The target was carbon monoxide dehydrogenase, or possibly one domain of it, with this sequence: MKLENRCLVPADRDTTWALVMDIPRVATCVPGIEDVTAEDEDRFQAVMKVRIGPISLNLAGTIQVLEQDEAKGEASFLVEASDRRVGGAVRTNITMQLAPQADNQTELIIVSDTNFMGRLGELGQPIIRRKANTTMQDFARNLAQQVSSPSA

The starting design was an 89-residue minibinder: GLSFEDELLVKRTIDRALNDGAEQVFIDNLKLAKKLWRKLSKLAKENNIKAFAFKFDEDFDNYQEFDDETFEKYDGDPDDTIYLYFIKQ

Predicted structure:
């Protein structure tokens, strides 16, 4: 399942890059994310709580930084997570790209490609696609708010 | 009555909910979903398992949850996808 999301971040490119590559900080913009901890400089553990109707998921897993090129404003990540109770796993490849728009505006382009395994794959792609799109829209909104809010 | 295969599905559903903490069954046959729900809801109550029967709307933005009475009266598409979800309390 492949999704593309675009948002305008009200910050210059370098400020946007520093924020989005600070994984523990940027993760707070993801709805349902909890317990982000670093294993090393390129690998993190996290838990994400997701609701789909009455179904509650507790996706626990890892985020791996695969590549980053600050000069091009490009990065890629591998996310692998599973839910113990419902059973199953997800593997998501994320690519991120920054495109400057103006002095204090940067376009953030996120492409995600998710594979579902086990009983999580039985939920059906339309339901999961809708939830994933809503989550990415919320992430983009929260990210924009975080850079727009003054520190205090 | 249920077929032998459907009786096995009922047993496995309850066993997995007890052993794994949760289980889900997706059914594209409204008549079968009602038959399974009659047995599964009773067994879930007997085993202290919380049980849900529901369907999503066409846009998957919302869902309709059924209780026993509303599910029996539900007159939907015979090929509606019904979700049965079971979680150990």
């Amino acid at each position: 399942m492949k999704l593309e999301n675009r948002c305008l971040v009200p910050a210059d490119r370098d400020t946007t890059w520093a924020l989005v590559m600070d994984i523990p900080r940027v993760a707070t913009c993801v709805p349902g994310i909890e317990d982000v901890t670093a294993e090393d400089e390129d690998r993190f553990q996290a838990v994400m709580k997701v609701r789909i109707g009455p179904i509650s998921l507790n996706l626990a897993g890892t985020i791996q930084v695969l590549e980053q090129d600050e000069a091009k404003g490009e990065a890629s990540f591998l996310v692998e997570a599973s839910d113990r109770r419902v059973g199953g796993a997800v593997r998501t490849n994320i690519t991120m790209q920054l495109a400057p728009q103006a002095d204090n505006q940067t376009e953030l382009i996120i492409v995600s490609d998710t594979n579902f395994m086990g009983r999580l794959g039985e939920l059906g792609q339309p339901i999961i696609r809708r939830k994933a799109n809503t989550t990415m829209q919320d992430f983009a909104r929260n990210l924009a708010q975080q850079v727009s809010s003054p520190s205090a | 009555g249920l077929s032998f295969e459907d009786e096995l599905l009922v047993k496995r559903t309850i066993d997995r909910a007890l052993n794994d903490g949760a289980e889900q069954v997706f059914i594209d046959n409204l008549k079968l979903a009602k038959k399974l729900w009659r047995k599964l809801s009773k067994l879930a109550k007997e085993n202290n398992i919380k049980a849900f029967a529901f369907k999503f709307d066409e846009d998957f933005d919302n869902y309709q949850e059924f209780d026993d009475e509303t599910f029996e009266k539900y007159d939907g598409d015979p090929d509606d996808t019904i979700y049965l979800y079971f979680i150990k309390q």

The site on the target combined a strand and loop running from Arg51 to Ile55, a loop carrying Arg85 and Val86, and a mostly helical stretch from Arg119 to Arg130. It offered nonpolar side chains such as Pro54, Ile55, Leu123 and Ile127 alongside several arginines. The binder faced it with four strands, a loop and part of a helix.

All structures and binding outcomes described here were computed rather than measured. Each step tested a substitution in the current lead, the best design up to that point.

## Step 1: Phe56 to Thr

Phe56, on the binder's second strand, rested against the target's Ile52, Gly53 and Ile127. With Thr in its place, the result was a looser predicted binder than the current lead. No reliable bound arrangement emerged, probably because Thr is too short to span the gap between the target's strand and helix.

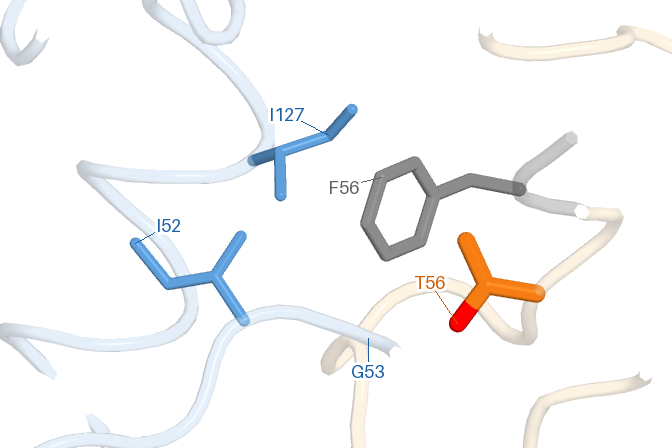
Phe56 to Thr, with the old side chain in gray, the new one in orange, and target residues Ile52, Gly53 and Ile127 in blue. Throughout, dashed lines are the polar contacts of just the one model drawn; the text follows the consensus of the predictions, so the two can differ.

## Step 2: Tyr63 to Asn

On the binder's third strand, Tyr63 lay against the target's Gly53 and Pro54. The Asn variant was expected to bind more weakly than the current lead. Its position on the target was uncertain. Aromatic rings stack well on proline, and a small polar amide is probably a poor substitute.

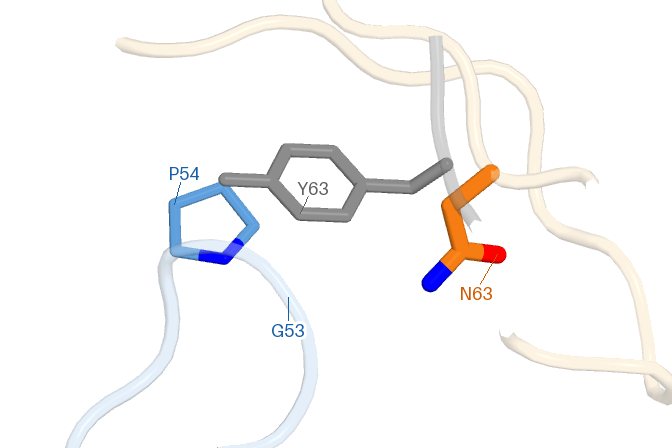
Tyr63 to Asn, overlaid on the earlier design's pose beside target Gly53 and Pro54.

## Step 3: Tyr85 to Phe

Tyr85, on the binder's fourth strand, touched the target's Pro54 and Ile55. For the Phe variant, which lacks only the hydroxyl, predicted affinity was similar to that of the current lead, and Tyr stayed.

The new ring contacted target Ile55 and Leu123. Binder Phe52 gained contact with target Ile55 and binder Glu65 with target Pro54, while binder Ala22 lost touch with target Arg85. These shifts may have roughly cancelled.

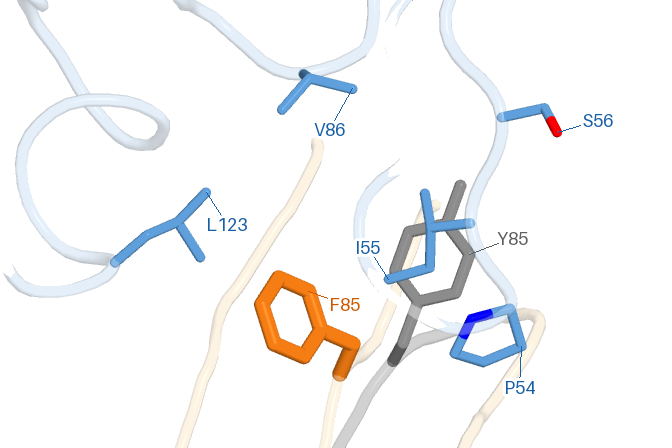
Tyr85 to Phe among target Pro54, Ile55, Val86 and Leu123.

## Step 4: Tyr63 to Ser

Here Ser replaced the binder's Tyr63, the ring over target Gly53 and Pro54. The resulting design was modelled as a looser binder than the current lead. It could not be placed with confidence, and Ser likely covers too little of that loop.

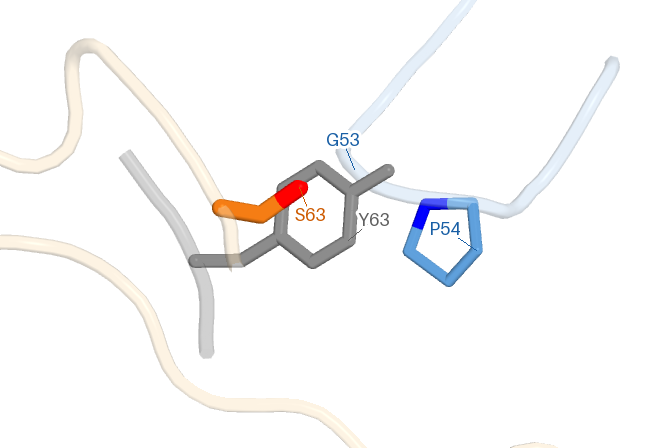
Tyr63 to Ser next to target Gly53 and Pro54.

## Step 5: Phe56 to His

His put a different aromatic ring where binder Phe56 had met target Ile52, Gly53 and Ile127. This variant was predicted to show weaker binding than the current lead. Its contacts could not be read reliably, but a smaller, more polar ring plausibly suits the isoleucines less well.

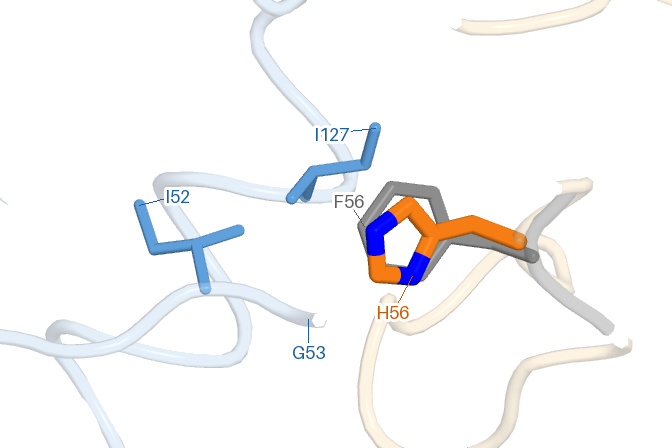
Phe56 to His, superimposed on the earlier design's pose, with target Ile52, Gly53 and Ile127.

## Step 6: Glu23 to Arg

Glu23, on the binder's first strand, formed a salt bridge with target Arg119. With Arg there, computed affinity was lower than for the current lead. No trustworthy complex was found. The likely cause is that an attraction had become a repulsion between positive charges.

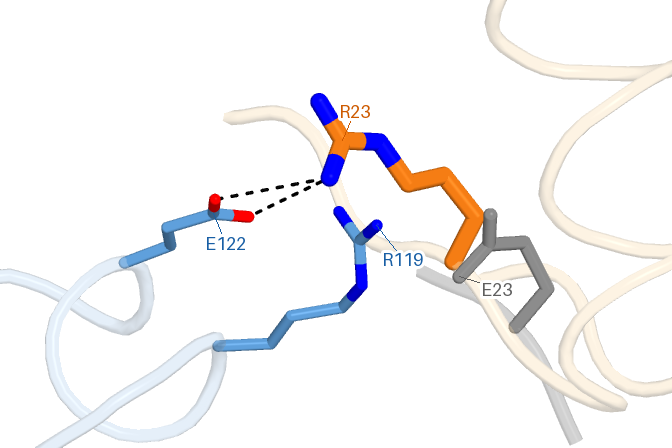
Glu23 to Arg near target Arg119 and Glu122.

## Step 7: Phe56 to Tyr

This substitution added a hydroxyl to binder Phe56, the ring nestled against target Ile52, Gly53 and Ile127. The outcome was a looser predicted binder than the current lead, with no dependable binding geometry. Keeping the ring was not enough, perhaps because the hydroxyl was crowded or buried without a partner.

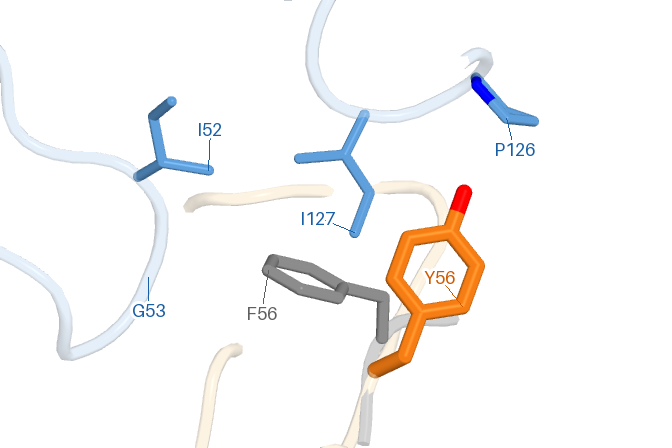
Phe56 to Tyr with target Ile52, Gly53, Pro126 and Ile127.

## Step 8: Tyr63 to Met

Met offered a flexible, nonpolar chain where binder Tyr63 had covered target Gly53 and Pro54. The variant was expected to bind less strongly than the current lead. Its placement was unresolved. Together with Asn and Ser, this suggests that the loop favors a broad, flat ring over hydrophobicity alone.

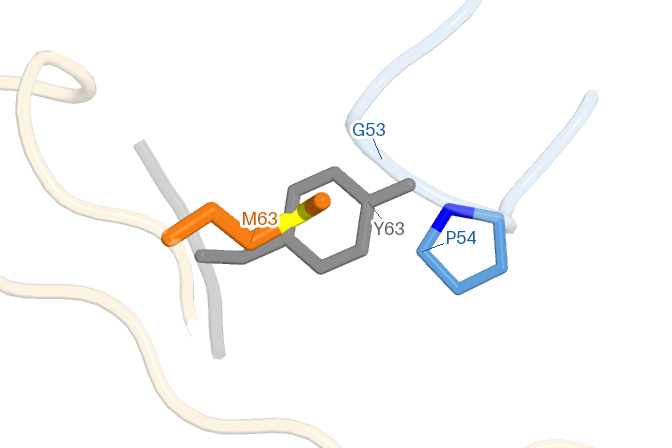
Tyr63 to Met beside target Gly53 and Pro54.

## Step 9: Phe54 to Thr

The binder's Phe54, on the second strand, pressed against the target's Pro54 and Ile55. Predicted affinity for the Thr variant fell below that of the current lead. There was no convincing bound structure, and the short side chain probably left this nonpolar patch poorly covered.

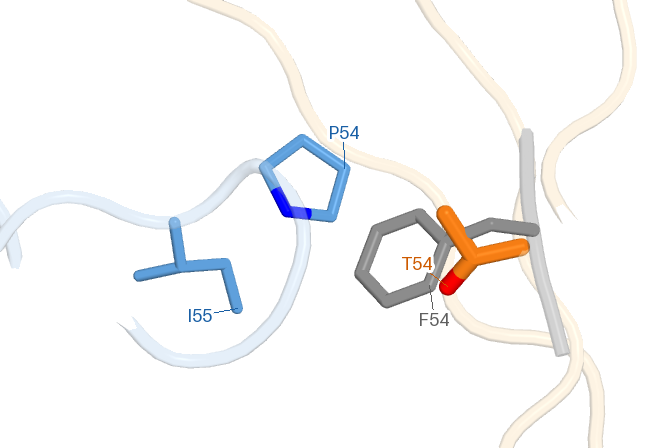
Phe54 to Thr, laid over the earlier design's pose, with target Pro54 and Ile55.

## Step 10: Asp61 to Phe

Asp61, in a binder loop, made a salt bridge with target Arg130. Putting Phe there gave a design computed to bind more loosely than the current lead. How it would sit on the target was unclear. A ring can stack on arginine, but here that apparently could not replace the charge pair.

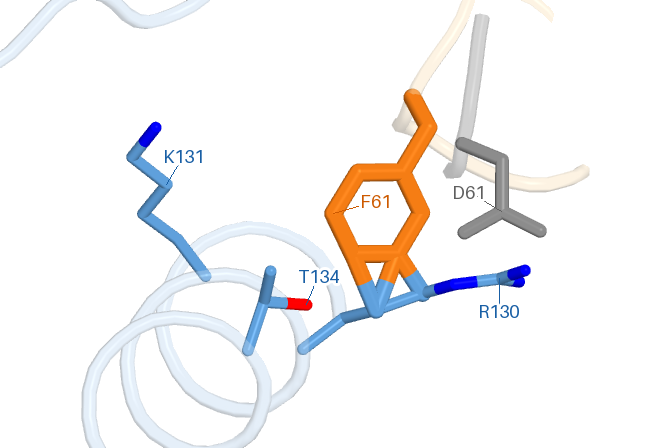
Asp61 to Phe near target Arg130, Lys131 and Thr134.

## Step 11: Tyr83 to Asp

Tyr83, on the binder's fourth strand, leaned on target Ile127. The Asp variant was predicted to bind more weakly than the current lead. It had no well-defined docking position, plausibly because a short, charged group is costly to bury beside isoleucine.

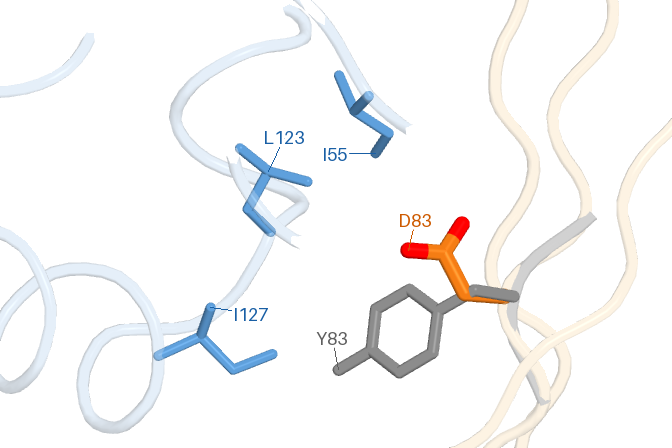
Tyr83 to Asp, placed on the earlier design's pose, with target Ile55, Leu123 and Ile127.

## Step 12: Tyr83 to Gln

Gln, neutral and longer than Asp, next replaced binder Tyr83 at its contact with target Ile127. Modelled affinity was lower than for the current lead, and the complex was again uncertain. Charge cannot explain both results, so loss of the ring is the likelier common cause.

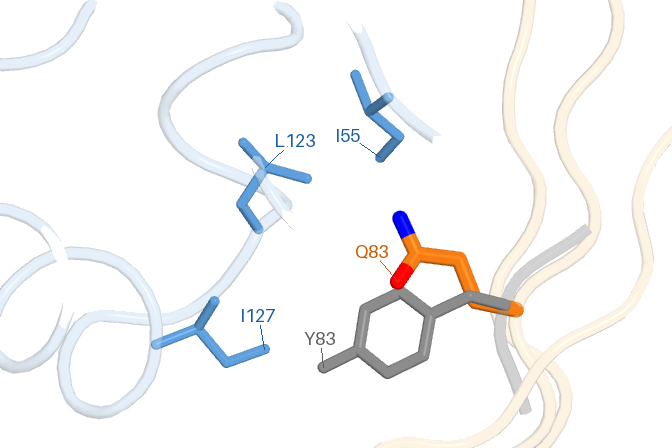
Tyr83 to Gln among target Ile55, Leu123 and Ile127.

## Step 13: Phe56 to Gln

Gln was also evaluated in place of binder Phe56, the neighbor of target Ile52, Gly53 and Ile127. It made a looser predicted binder than the current lead, without a credible fit to the site. Every replacement tried here was more polar than Phe and differently shaped, and either property could matter.

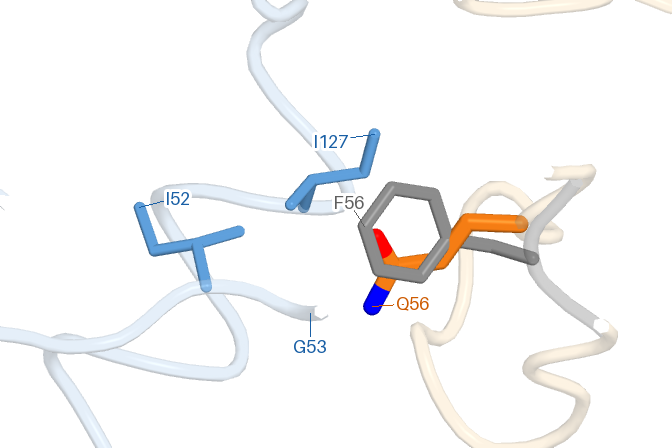
Phe56 to Gln, overlaid on the earlier design's pose, with target Ile52, Gly53 and Ile127.

## Step 14: Asp61 to Glu

This substitution lengthened binder Asp61, the salt bridge partner of target Arg130, by one carbon. The Glu variant was expected to bind on par with the current lead, so Asp was retained. The salt bridge persisted, suggesting that charge matters more than exact reach in this loop.

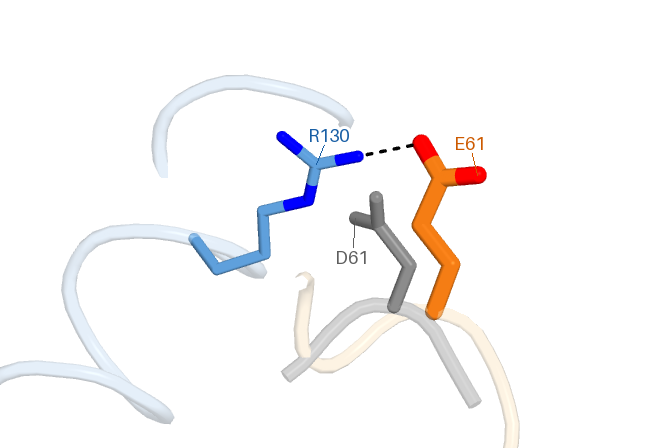
Asp61 to Glu beside target Arg130.

## Step 15: Gln24 to Leu

Gln24, on the binder's first strand, made a hydrogen bond to the backbone of target Arg119. With Leu, predicted affinity was higher than for the current lead, and this variant took over.

Leu24 gave up the hydrogen bond and settled against target Ile55. Burying nonpolar surface was probably worth more than a polar contact that water can also supply.

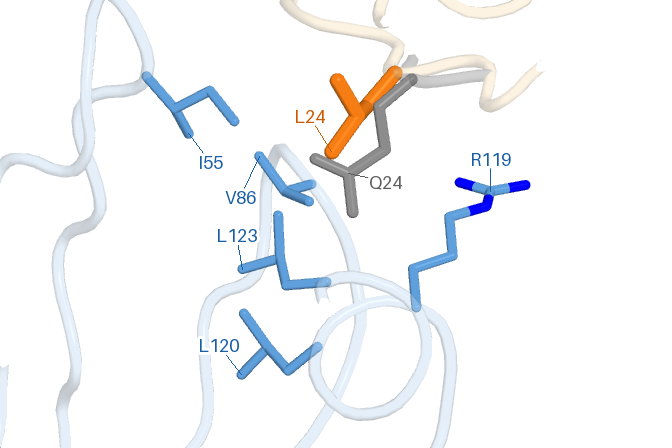
Gln24 to Leu with target Ile55, Val86, Arg119, Leu120 and Leu123.

## Step 16: Phe26 to Arg

Further along the same binder strand, Phe26 lay against target Glu122 and Leu123. Replacing it with Arg produced a far tighter predicted binder than the current lead, and Arg26 was carried forward with Leu24.

Arg26 only grazed target Glu122, Leu123 and Gly124, while binder Phe60 regained a contact with target Arg130 seen in the starting design. These contacts do not explain so large a gain. Attraction to the negative charge of Glu122 is one possibility, though no salt bridge appeared.

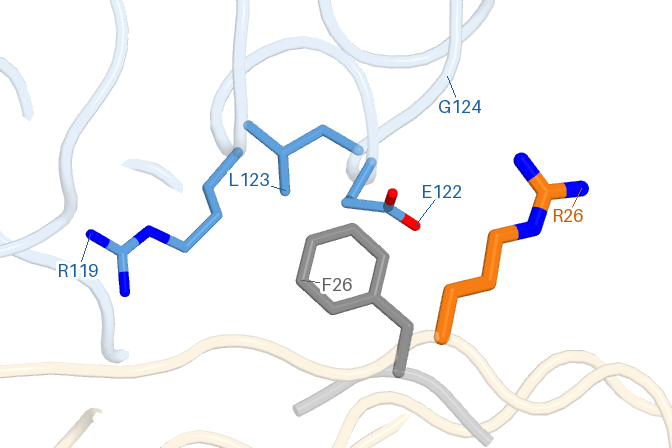
Phe26 to Arg near target Arg119, Glu122, Leu123 and Gly124.

## Step 17: Tyr83 to Phe

By now, binder Tyr83 touched target Leu123 and Ile127 and hydrogen-bonded to the Leu123 backbone. The Phe variant was predicted to bind about as well as the current lead, which kept its Tyr.

Phe83 preserved the nonpolar contacts, and binder Arg26 picked up a hydrogen bond to the Leu123 backbone. Either the hydroxyl contributed little or Arg26 made up for its loss.

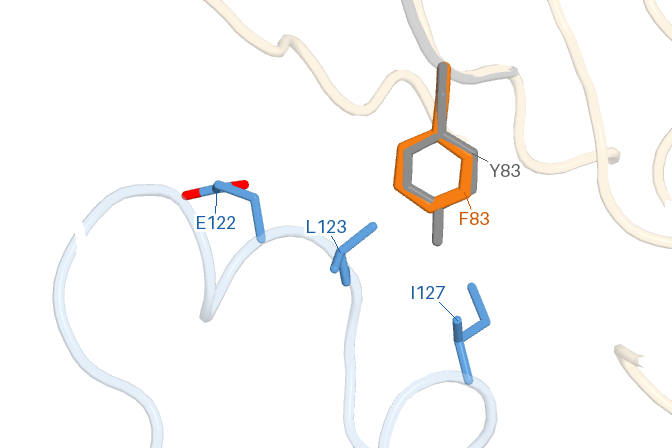
Tyr83 to Phe with target Glu122, Leu123 and Ile127.

## Step 18: Tyr85 to Phe

With Leu24 and Arg26 in place, binder Tyr85 rested on target Ile55, and Phe was tried there again. Computed affinity was higher than for the current lead, and the substitution was kept.

Phe85 touched target Val86 as well as Ile55. Binder Leu24 gained contact with target Glu122, and binder Ala22 lost its contact with target Arg85. Since the same substitution was neutral in step 3, Leu24, Arg26 or both may have created surroundings that suited a ring without a hydroxyl.

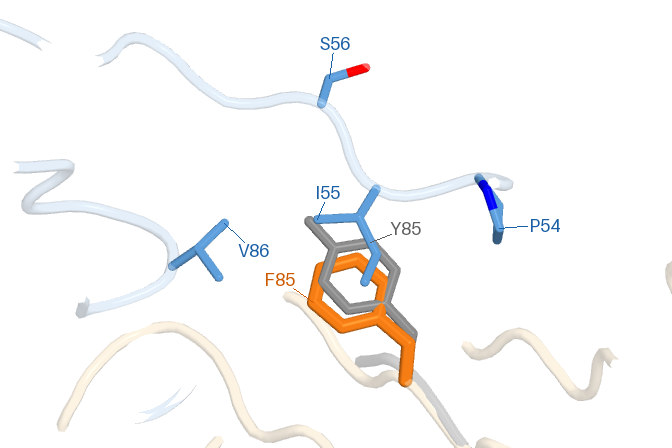
Tyr85 to Phe beside target Pro54, Ile55, Ser56 and Val86.

## The final design

The best design overall carried Gln24 to Leu, Phe26 to Arg and Tyr85 to Phe. It was predicted to bind far better than the start, with a confidently modelled interface.

Its sequence was: GLSFEDELLVKRTIDRALNDGAELVRIDNLKLAKKLWRKLSKLAKENNIKAFAFKFDEDFDNYQEFDDETFEKYDGDPDDTIYLFFIKQ

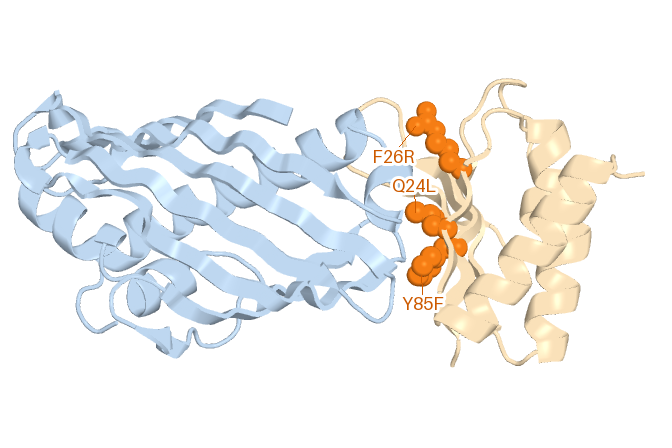
The whole final complex, with the target in pale blue, the binder in pale orange and the side chains that differ from the start as orange spheres.

## What this target wants

The predictions favored aromatic rings across the target's nonpolar surface: binder Phe56 against Ile52, Gly53 and Ile127, binder Phe54 and Tyr63 around Pro54, and Tyr or Phe at binder position 83 against Leu123 and Ile127. They also favored Leu at binder position 24, beside target Ile55, and strongly preferred Arg to Phe at position 26, near target Glu122. Phe beat Tyr at binder position 85 only once those changes were present.

Acidic side chains were preferred opposite the target's Arg119 and Arg130, with Glu at binder position 23 and Asp or Glu at 61. In the final model, binder Asp20 also paired with Arg119, and binder Ala22, Phe52, Phe60, Ile87 and Lys88 made further contacts, though none of these was varied.

The predictions argued against trading the rings at binder positions 54, 63 and 83 for nonaromatic side chains, or the acids at 23 and 61 for a positive and a bulky nonpolar residue, respectively. They also favored leaving Phe56 alone, since even Tyr weakened predicted binding there.